Scientist: The target is a SUF system NifU family Fe-S cluster assembly protein from Lewinellaceae, possibly one domain of it: MDQEELNKLYDDSILQENRQPYHYGKMPDADLTLEAYNPICGDQFKLFLYTDEDSIKTAYFHGYGCAVSKASTSVLTRELEGCTIEEAKAKCRDFLNWLSEGEGAKVNAPNSWESFAAVRDFPGRLSCAQLAWETIAKEL

The starting minibinder has 69 residues: GMSIKEMMEILDKAAEEGKLDEGEADSYEEYKKRLEEAAPFTEESFSKSEKNFVDDMKIIVQELKKAAQ

Backbone model:
């Protein structure tokens, strides 16, 4: 991508999530560990969930991938905390629908998703933004 | 523009000097590993994932230059 395209895609929020990812670390004692892996681009993240009954109390993540996928996974990790399992899956389906349908989506997107709207203009980066959310929606 | 090897020299120095935030330093370590394993080391041969890493490095270098001003 040229520099103008890069500056459009990499806004300050995405940059900040890459500089200081939320709860970034390996947690081998987590109650649940999910693996988000894209064999096409090689992005791979693990999500480590500490649960109490059906609620996610604390979430961590660690992994490797492009800056968009790392920032997206960081936002997801923060938003999982306080969700029930069912709420987490629904939130991830809402994000995926919101990202794919654009401004016509029937989902009321929180401000934390807003930076990823630019990804719609870069189809080669959509799977980067979706990876961890798809993993939760399908596998949690 | 700046070559991939020139960017990597800048980022190596920044990492040595503690100028990368922890998340950036971790990402660059993986980018460097993946790009150095690519053969041949040319942009034409890079996978989509490796080209994404090049884009990410361009942004980190840009941010370092802004911080130096």
């Amino acid at each position: 991508m040229d520099q103008e395209e890069l500056n459009k895609l990499y806004d300050d929020s995405i940059l900040q999530e890459n500089r200081q990812p939320y709860h970034y670390g390996k947690m081998p004692d987590a109650d649940l560990t999910l693996e988000a892996y894209n064999p096409i681009c090689g992005d791979q993240f693990k999500l480590f969930l500490y649960t109490d009954e059906d609620s996610i109390k604390t979430a961590y993540f660690h992994g490797y991938g492009c800056a968009v996928s790392k920032a997206s996974t960081s936002v997801l990790t923060r938003e999982l905390e306080g969700c029930t399992i069912e709420e987490a899956k629904a939130k991830c389906r809402d994000f995926l629908n919101w990202l794919s349908e654009g401004e016509g989506a029937k989902v009321n997107a929180p401000n934390s998703w807003e930076s990823f709207a630019a990804v719609r203009d870069f189809p080669g980066r959509l799977s980067c933004a979706q990876l961890a959310w798809e993993t939760i929606a399908k596998e949690l | 523009g700046m070559s991939i090897k020139e960017m990597m020299e800048i980022l190596d120095k920044a990492a040595e000097e503690g100028k990368l935030d922890e998340g950036e330093a971790d990402s660059y370590e993986e980018y460097k590993k993946r790009l150095e394993e690519a053969a041949p080391f040319t942009e034409e041969s890079f996978s989509k994932s490796e080209k994404n890493f090049v884009d990410d490095m361009k942004i980190i270098v840009q941010e370092l230059k802004k911080a130096a001003q």

Where do they meet?

Colleague: The binder's second helix lies against target Arg19, Tyr24, Tyr64 and Lys70. Its third helix runs from target Cys41 and Arg125 past Ala67 to Leu6, Tyr10 and Leu15. The structures are predictions, and every effect on binding is computed from them rather than measured.

Scientist: What happens when the binder swaps Asp56 to Glu and Gln62 to Asn?

Colleague: Predicted binding is greatly reduced. In the third helix, Asp56 hydrogen-bonds to target Tyr10 and the Ala67 backbone, and Gln62 to target Gln3 and Asn7. Both swaps keep the chemistry but alter the reach, which may misalign those bonds. The variant has no reliable placement, so its contacts are unknown.

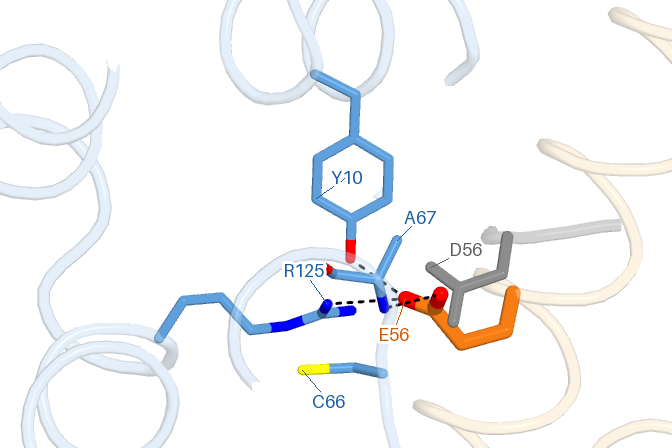
Binder Asp56 to Glu, old side chain gray and new orange, with target Tyr10, Ala67 and Arg125 in blue. The close-ups each come from a single predicted structure, whose polar contacts are dashed; only those that persist from model to model count as bonds in the text.

Scientist: And Gly23 to His, Tyr31 to Ile and Asn52 to Tyr?

Colleague: That ranks far worse, with no dependable docking. Second-helix Gly23 bonds through its backbone to target Arg19 and Lys70, Tyr31 grazes the target around Cys66, and Asn52 hydrogen-bonds to target Arg125. Rings at 23 or 52 could crowd these close approaches.

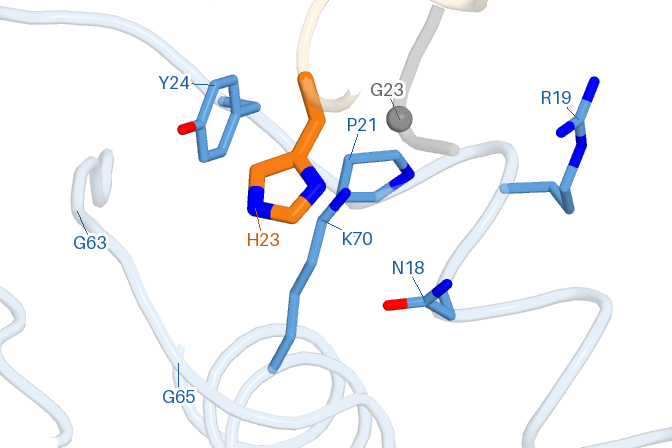
Binder Gly23 to His near target Arg19, Tyr24 and Lys70.

Scientist: What about Asn52 to Leu, Ile59 to Lys and Gln62 to Lys?

Colleague: The modelled interface deteriorates sharply, leaving the binder's position uncertain. Leucine cannot reproduce the side-chain hydrogen bond to target Arg125. Ile59 rests against target Leu6 and Tyr10, a greasy surface that probably suits a charged lysine poorly.

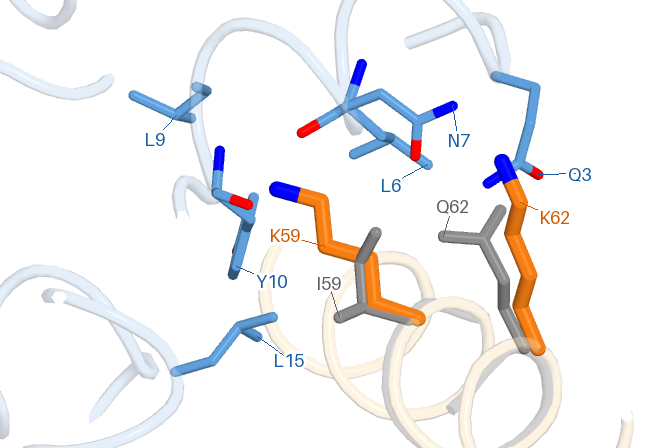
Binder Ile59 to Lys and Gln62 to Lys, overlaid on the earlier pose, near target Leu6, Asn7 and Tyr10.

Scientist: How do Asp21 to Glu, Glu24 to Leu and Ile59 to Val fare?

Colleague: Predicted binding is improved, and this becomes the working design. Loop residue 21 and second-helix residue 24 give up salt bridges to target Arg19 but still lie against it, and Leu24 adds target Asn18. Val59 keeps target Leu6 and Tyr10 and gains Leu15. Better packing may outweigh the lost charge pairs, though no swap is isolated.

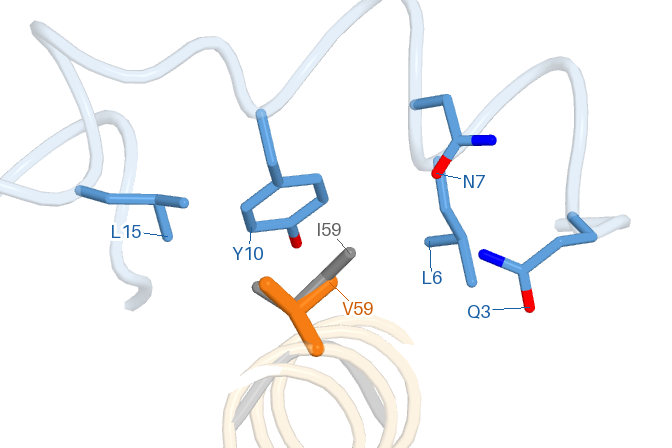
Binder Ile59 to Val among target Leu6, Tyr10 and Leu15.

Scientist: From there, what do Ser49 to Ala and Val59 to Leu do?

Colleague: They rank worse. Ala49 still touches target Cys41 but lacks the hydroxyl that bonds to its backbone. Leu59 loses target Leu6, and binder Asp56 loses packing against target Tyr10 while gaining a salt bridge to Arg125. Shape may matter at 59 as well as hydrophobicity.

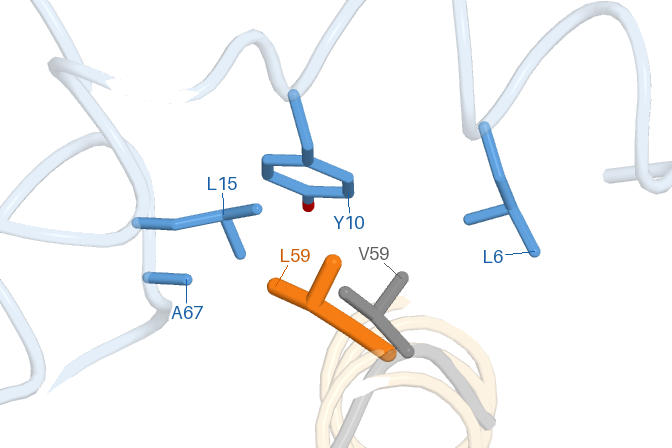
Binder Val59 to Leu beside target Leu6, Tyr10 and Leu15.

Scientist: What of Glu21 to Asn, Glu30 to Arg and Asp56 to Asn?

Colleague: This step is computed to be strongly unfavorable, and no trustworthy complex emerges. In the working design, Glu21 touches target Arg19, Glu30 target Tyr64, and Asp56 target Tyr10, Cys66 and Ala67. Removing three acids and adding arginine plausibly mismatches a site bearing several positive charges.

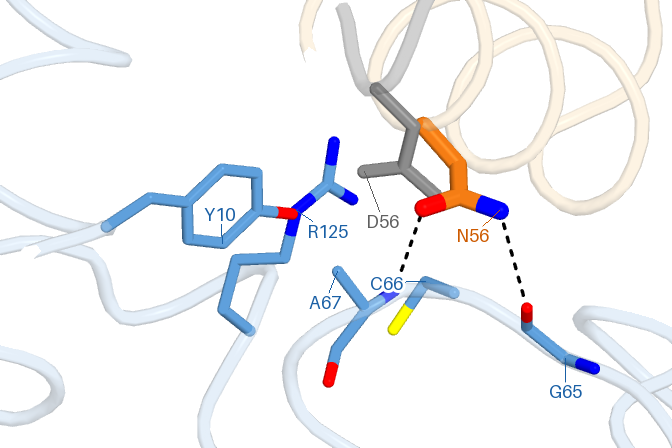
Binder Asp56 to Asn with target Tyr10, Ala67 and Arg125.

Scientist: And Asp26 to Glu, Asp55 to Ala and Val59 to Ile?

Colleague: Predicted binding is much reduced, with no clear placement. Asp26 only brushes target Tyr24 and Lys70, and isoleucine at 59 docks in the starting design. That casts suspicion on Ala55, which cannot keep the aspartate's bonds to target Arg125 and the Met1 backbone.

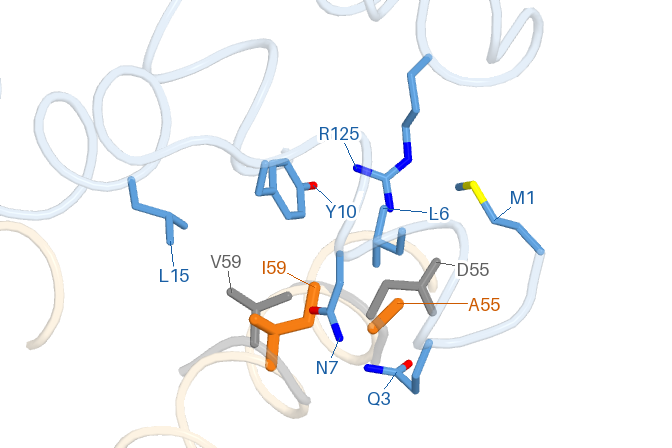
Binder Val59 to Ile and Asp55 to Ala near target Met1, Leu6 and Arg125.

Scientist: What follows from Asp56 to Ile and Val59 to Glu?

Colleague: The pair ranks far worse and cannot be positioned reliably. Isoleucine removes the hydrogen-bond acceptors facing target Tyr10 and Ala67, while glutamate brings charge to the hydrophobic patch at target Leu6 and Leu15. Either mismatch could be responsible.

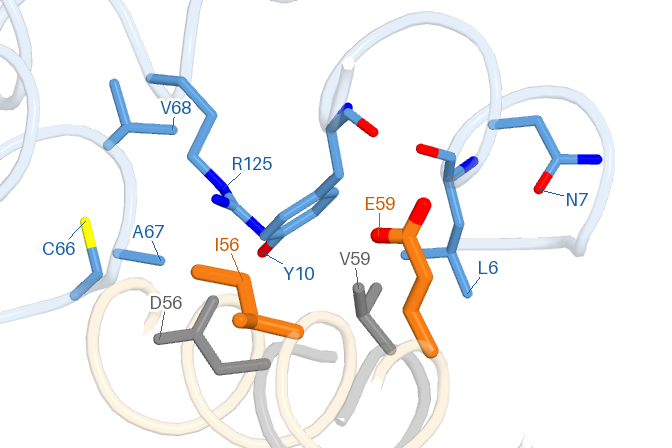
Binder Asp56 to Ile and Val59 to Glu, superimposed on the earlier pose, near target Leu6, Tyr10 and Ala67.

Scientist: How about Lys48 to Leu, Ser49 to Leu and Asp55 to Glu?

Colleague: They are predicted to impair binding severely. Both leucines forfeit hydrogen bonds to the target backbone, 48 at Gly124 and 49 at Cys41, and offer almost no packing in return. Glu55 keeps the aspartate's contacts, so the leucines look likelier causes, although binder Val59 also loses target Leu15.

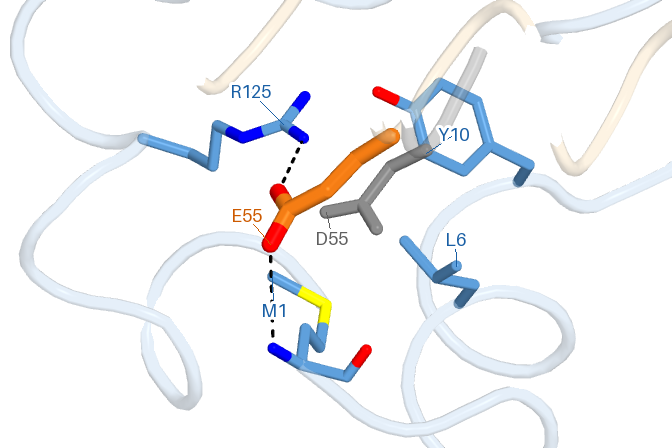
Binder Asp55 to Glu beside target Met1, Leu6 and Arg125.

Scientist: And Leu24 to Ala with Asp56 to Trp?

Colleague: The modelled interface deteriorates greatly, and no convincing arrangement remains. Alanine offers target Asn18 and Arg19 less surface than leucine. Tryptophan probably fits poorly where the small aspartate bonds to target Tyr10 and Ala67.

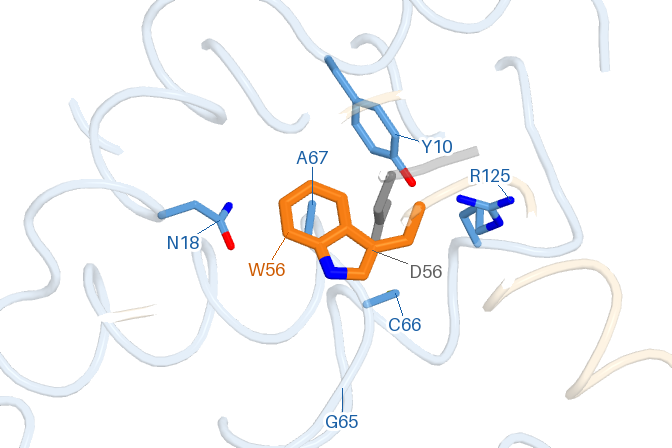
Binder Asp56 to Trp among target Tyr10, Cys66 and Ala67.

Scientist: What about Lys48 to Glu with Asp56 to Glu?

Colleague: Predicted binding is reduced. Here Glu56 keeps the aspartate's contacts and adds a salt bridge to target Arg125, so the longer acid can be accommodated. However, Glu48 lets go of target Gly124, and binder Phe53 leaves target Gly65 and Cys66. Those losses may outweigh the new bridge.

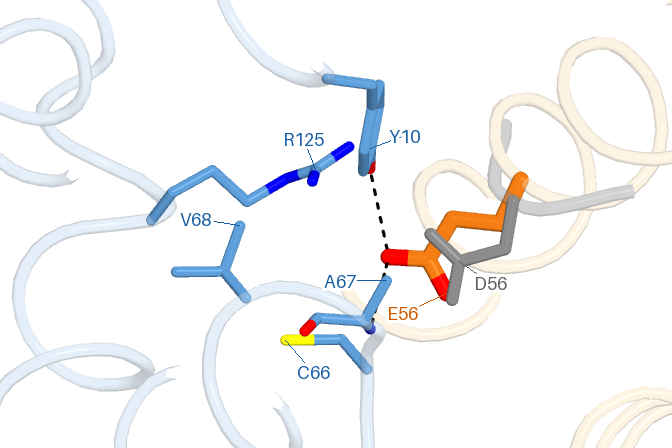
Binder Asp56 to Glu near target Tyr10, Cys66 and Arg125.

Scientist: How does Leu24 to Met with Asp56 to Gln compare?

Colleague: It ranks far worse, without a credible docked structure. Methionine keeps a hydrophobic chain for target Asn18 and Arg19, but glutamine lengthens and neutralizes 56. Every variant lacking an acid there loses reliable docking, suggesting the charge matters, though each carries other swaps.

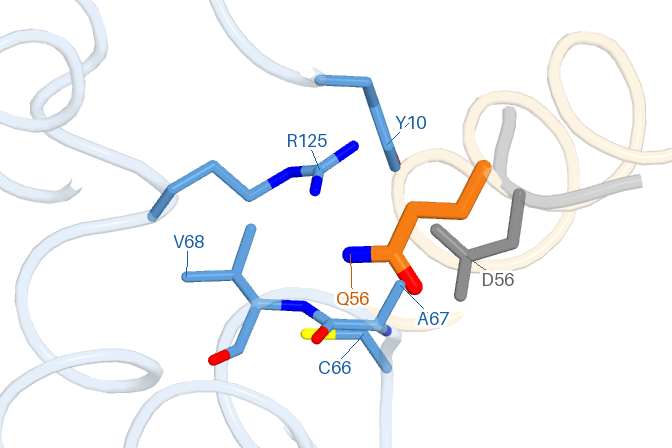
Binder Asp56 to Gln, placed on the earlier pose, with target Tyr10, Ala67 and Arg125.

Scientist: What comes of Ser27 to Asp and Ser49 to Pro?

Colleague: The modelled interface improves, and both join the working design. In the second helix, Ser27 hydrogen-bonds to target Lys70; Asp27 makes that a salt bridge, bonds to target Tyr24 and lies against Tyr64. Pro49 stays against target Cys41 without the serine's hydrogen bond. Binder Glu21 gains target Gln20, while binder Leu24 and Phe53 lose some packing. The richer contacts at 27 plausibly drive the gain, but proline may contribute.

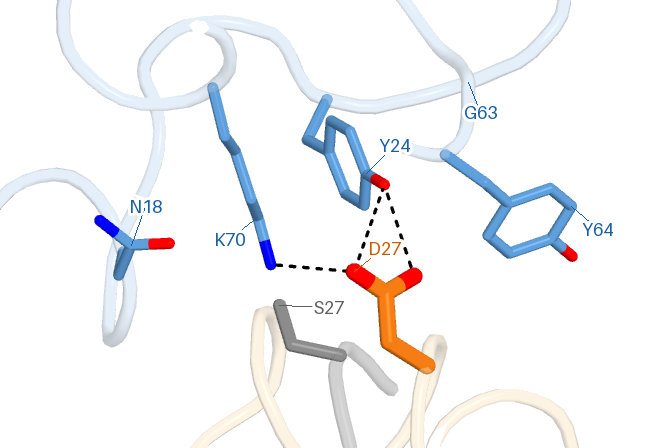
Binder Ser27 to Asp among target Tyr24, Tyr64 and Lys70.

Scientist: And Asn52 to Met with Glu63 to Met?

Colleague: Predicted binding is essentially unchanged, so neither is kept. Met52 trades hydrogen bonds to target Arg125 for packing against Cys41, Cys66 and Arg125. Met63 loses the salt bridge to target Arg19 but touches it and Leu15. Packing, plus a bridge from binder Asp55 to target Arg125, seems to compensate.

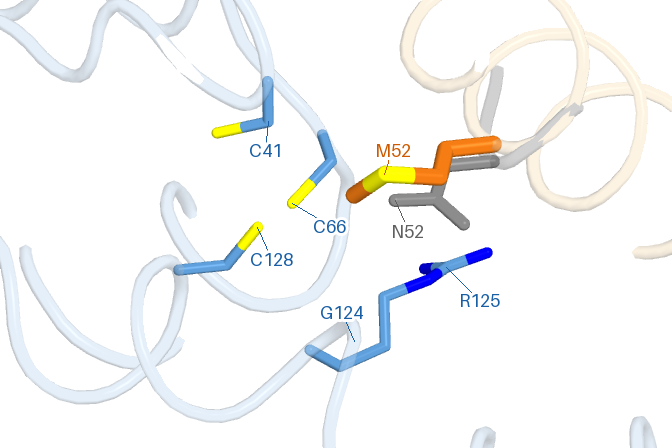
Binder Asn52 to Met beside target Cys41, Cys66 and Arg125.

Scientist: What do Glu22 to Arg, Asp27 to Ala and Lys48 to Met do?

Colleague: They are computed to be highly unfavorable. Ala27 loses target Tyr24 and Tyr64 and scarcely reaches Lys70. Met48 shifts from target Gly124 to Cys41, and residue 22 has little contact either way. Losing the acid at 27 is the simplest explanation, though it is not isolated.

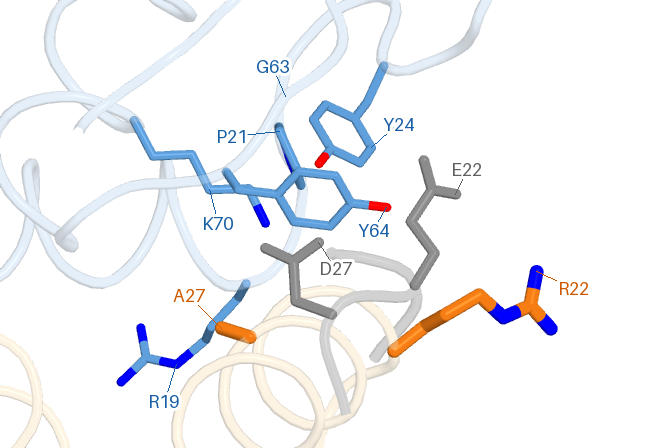
Binder Asp27 to Ala and Glu22 to Arg near target Arg19, Tyr24 and Lys70.

Scientist: How about Glu50 to Gln and Asn52 to Asp?

Colleague: This step is predicted to improve binding, and the working design takes both. Asp52 keeps asparagine's size and its backbone hydrogen bond to target Arg125, while its side chain now forms a salt bridge there. Binder Lys48 regains its bond to the target Gly124 backbone. Residue 50 makes no lasting contact before or after, so the charge pair is the likelier cause.

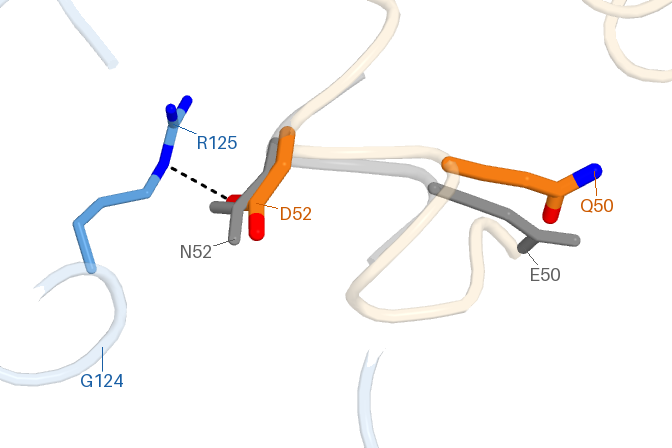
Binder Asn52 to Asp and Glu50 to Gln with target Gly124 and Arg125.

Scientist: And Glu30 to Met with Ile60 to Tyr?

Colleague: Predicted binding is sharply reduced. Met30 touches target Tyr64 as glutamate does. Ile60 skims target Leu15, whereas Tyr60 hydrogen-bonds to target Asn18. Binder Glu21 and Asp27 lose packing against target Gln20 and Tyr64 respectively, but the contacts do not explain so large a drop.

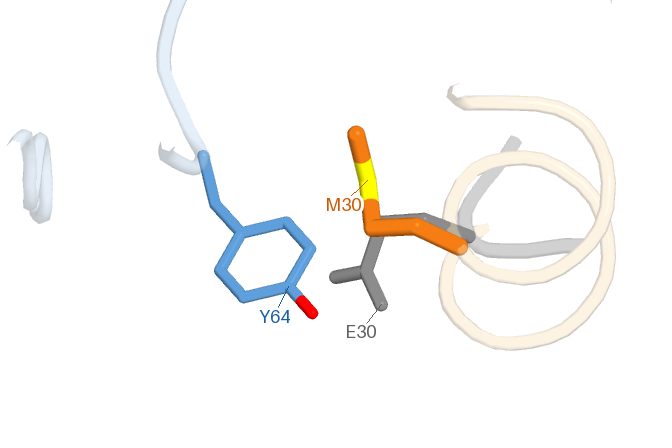
Binder Glu30 to Met beside target Tyr64.

Scientist: Which design ranks best overall?

Colleague: The one carrying Asp21 to Glu, Glu24 to Leu, Ser27 to Asp, Ser49 to Pro, Glu50 to Gln, Asn52 to Asp and Ile59 to Val. It ranks far better than the start, with a confidently predicted interface: GMSIKEMMEILDKAAEEGKLEEGLADDYEEYKKRLEEAAPFTEESFSKPQKDFVDDMKVIVQELKKAAQ

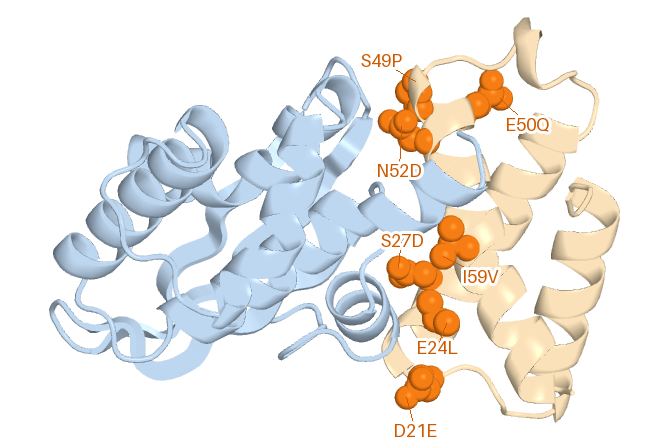
The whole final complex, target pale blue and binder pale orange, with side chains that differ from the start as orange spheres.

Scientist: So what does this target want from a binder?

Colleague: The predictions favor short acids at three binder positions: Asp27 for target Lys70 and Tyr24, Asp52 for target Arg125, and Asp56 for target Tyr10, the Ala67 backbone and Arg125. They also favor a compact hydrophobic residue, valine, at 59 against target Leu6, Tyr10 and Leu15. In support, binder Glu21, Gly23, Leu24 and Glu63 surround target Arg19, while binder Lys48, Pro49 and Asp55 meet target Gly124, Cys41 and Met1 respectively.

Because swaps come in groups, the cautions are inferences: the predictions disfavor designs that neutralize 56, put charge at 59, trim 27 or 55 to alanine, replace Lys48, or add rings at 23, 52 or 60.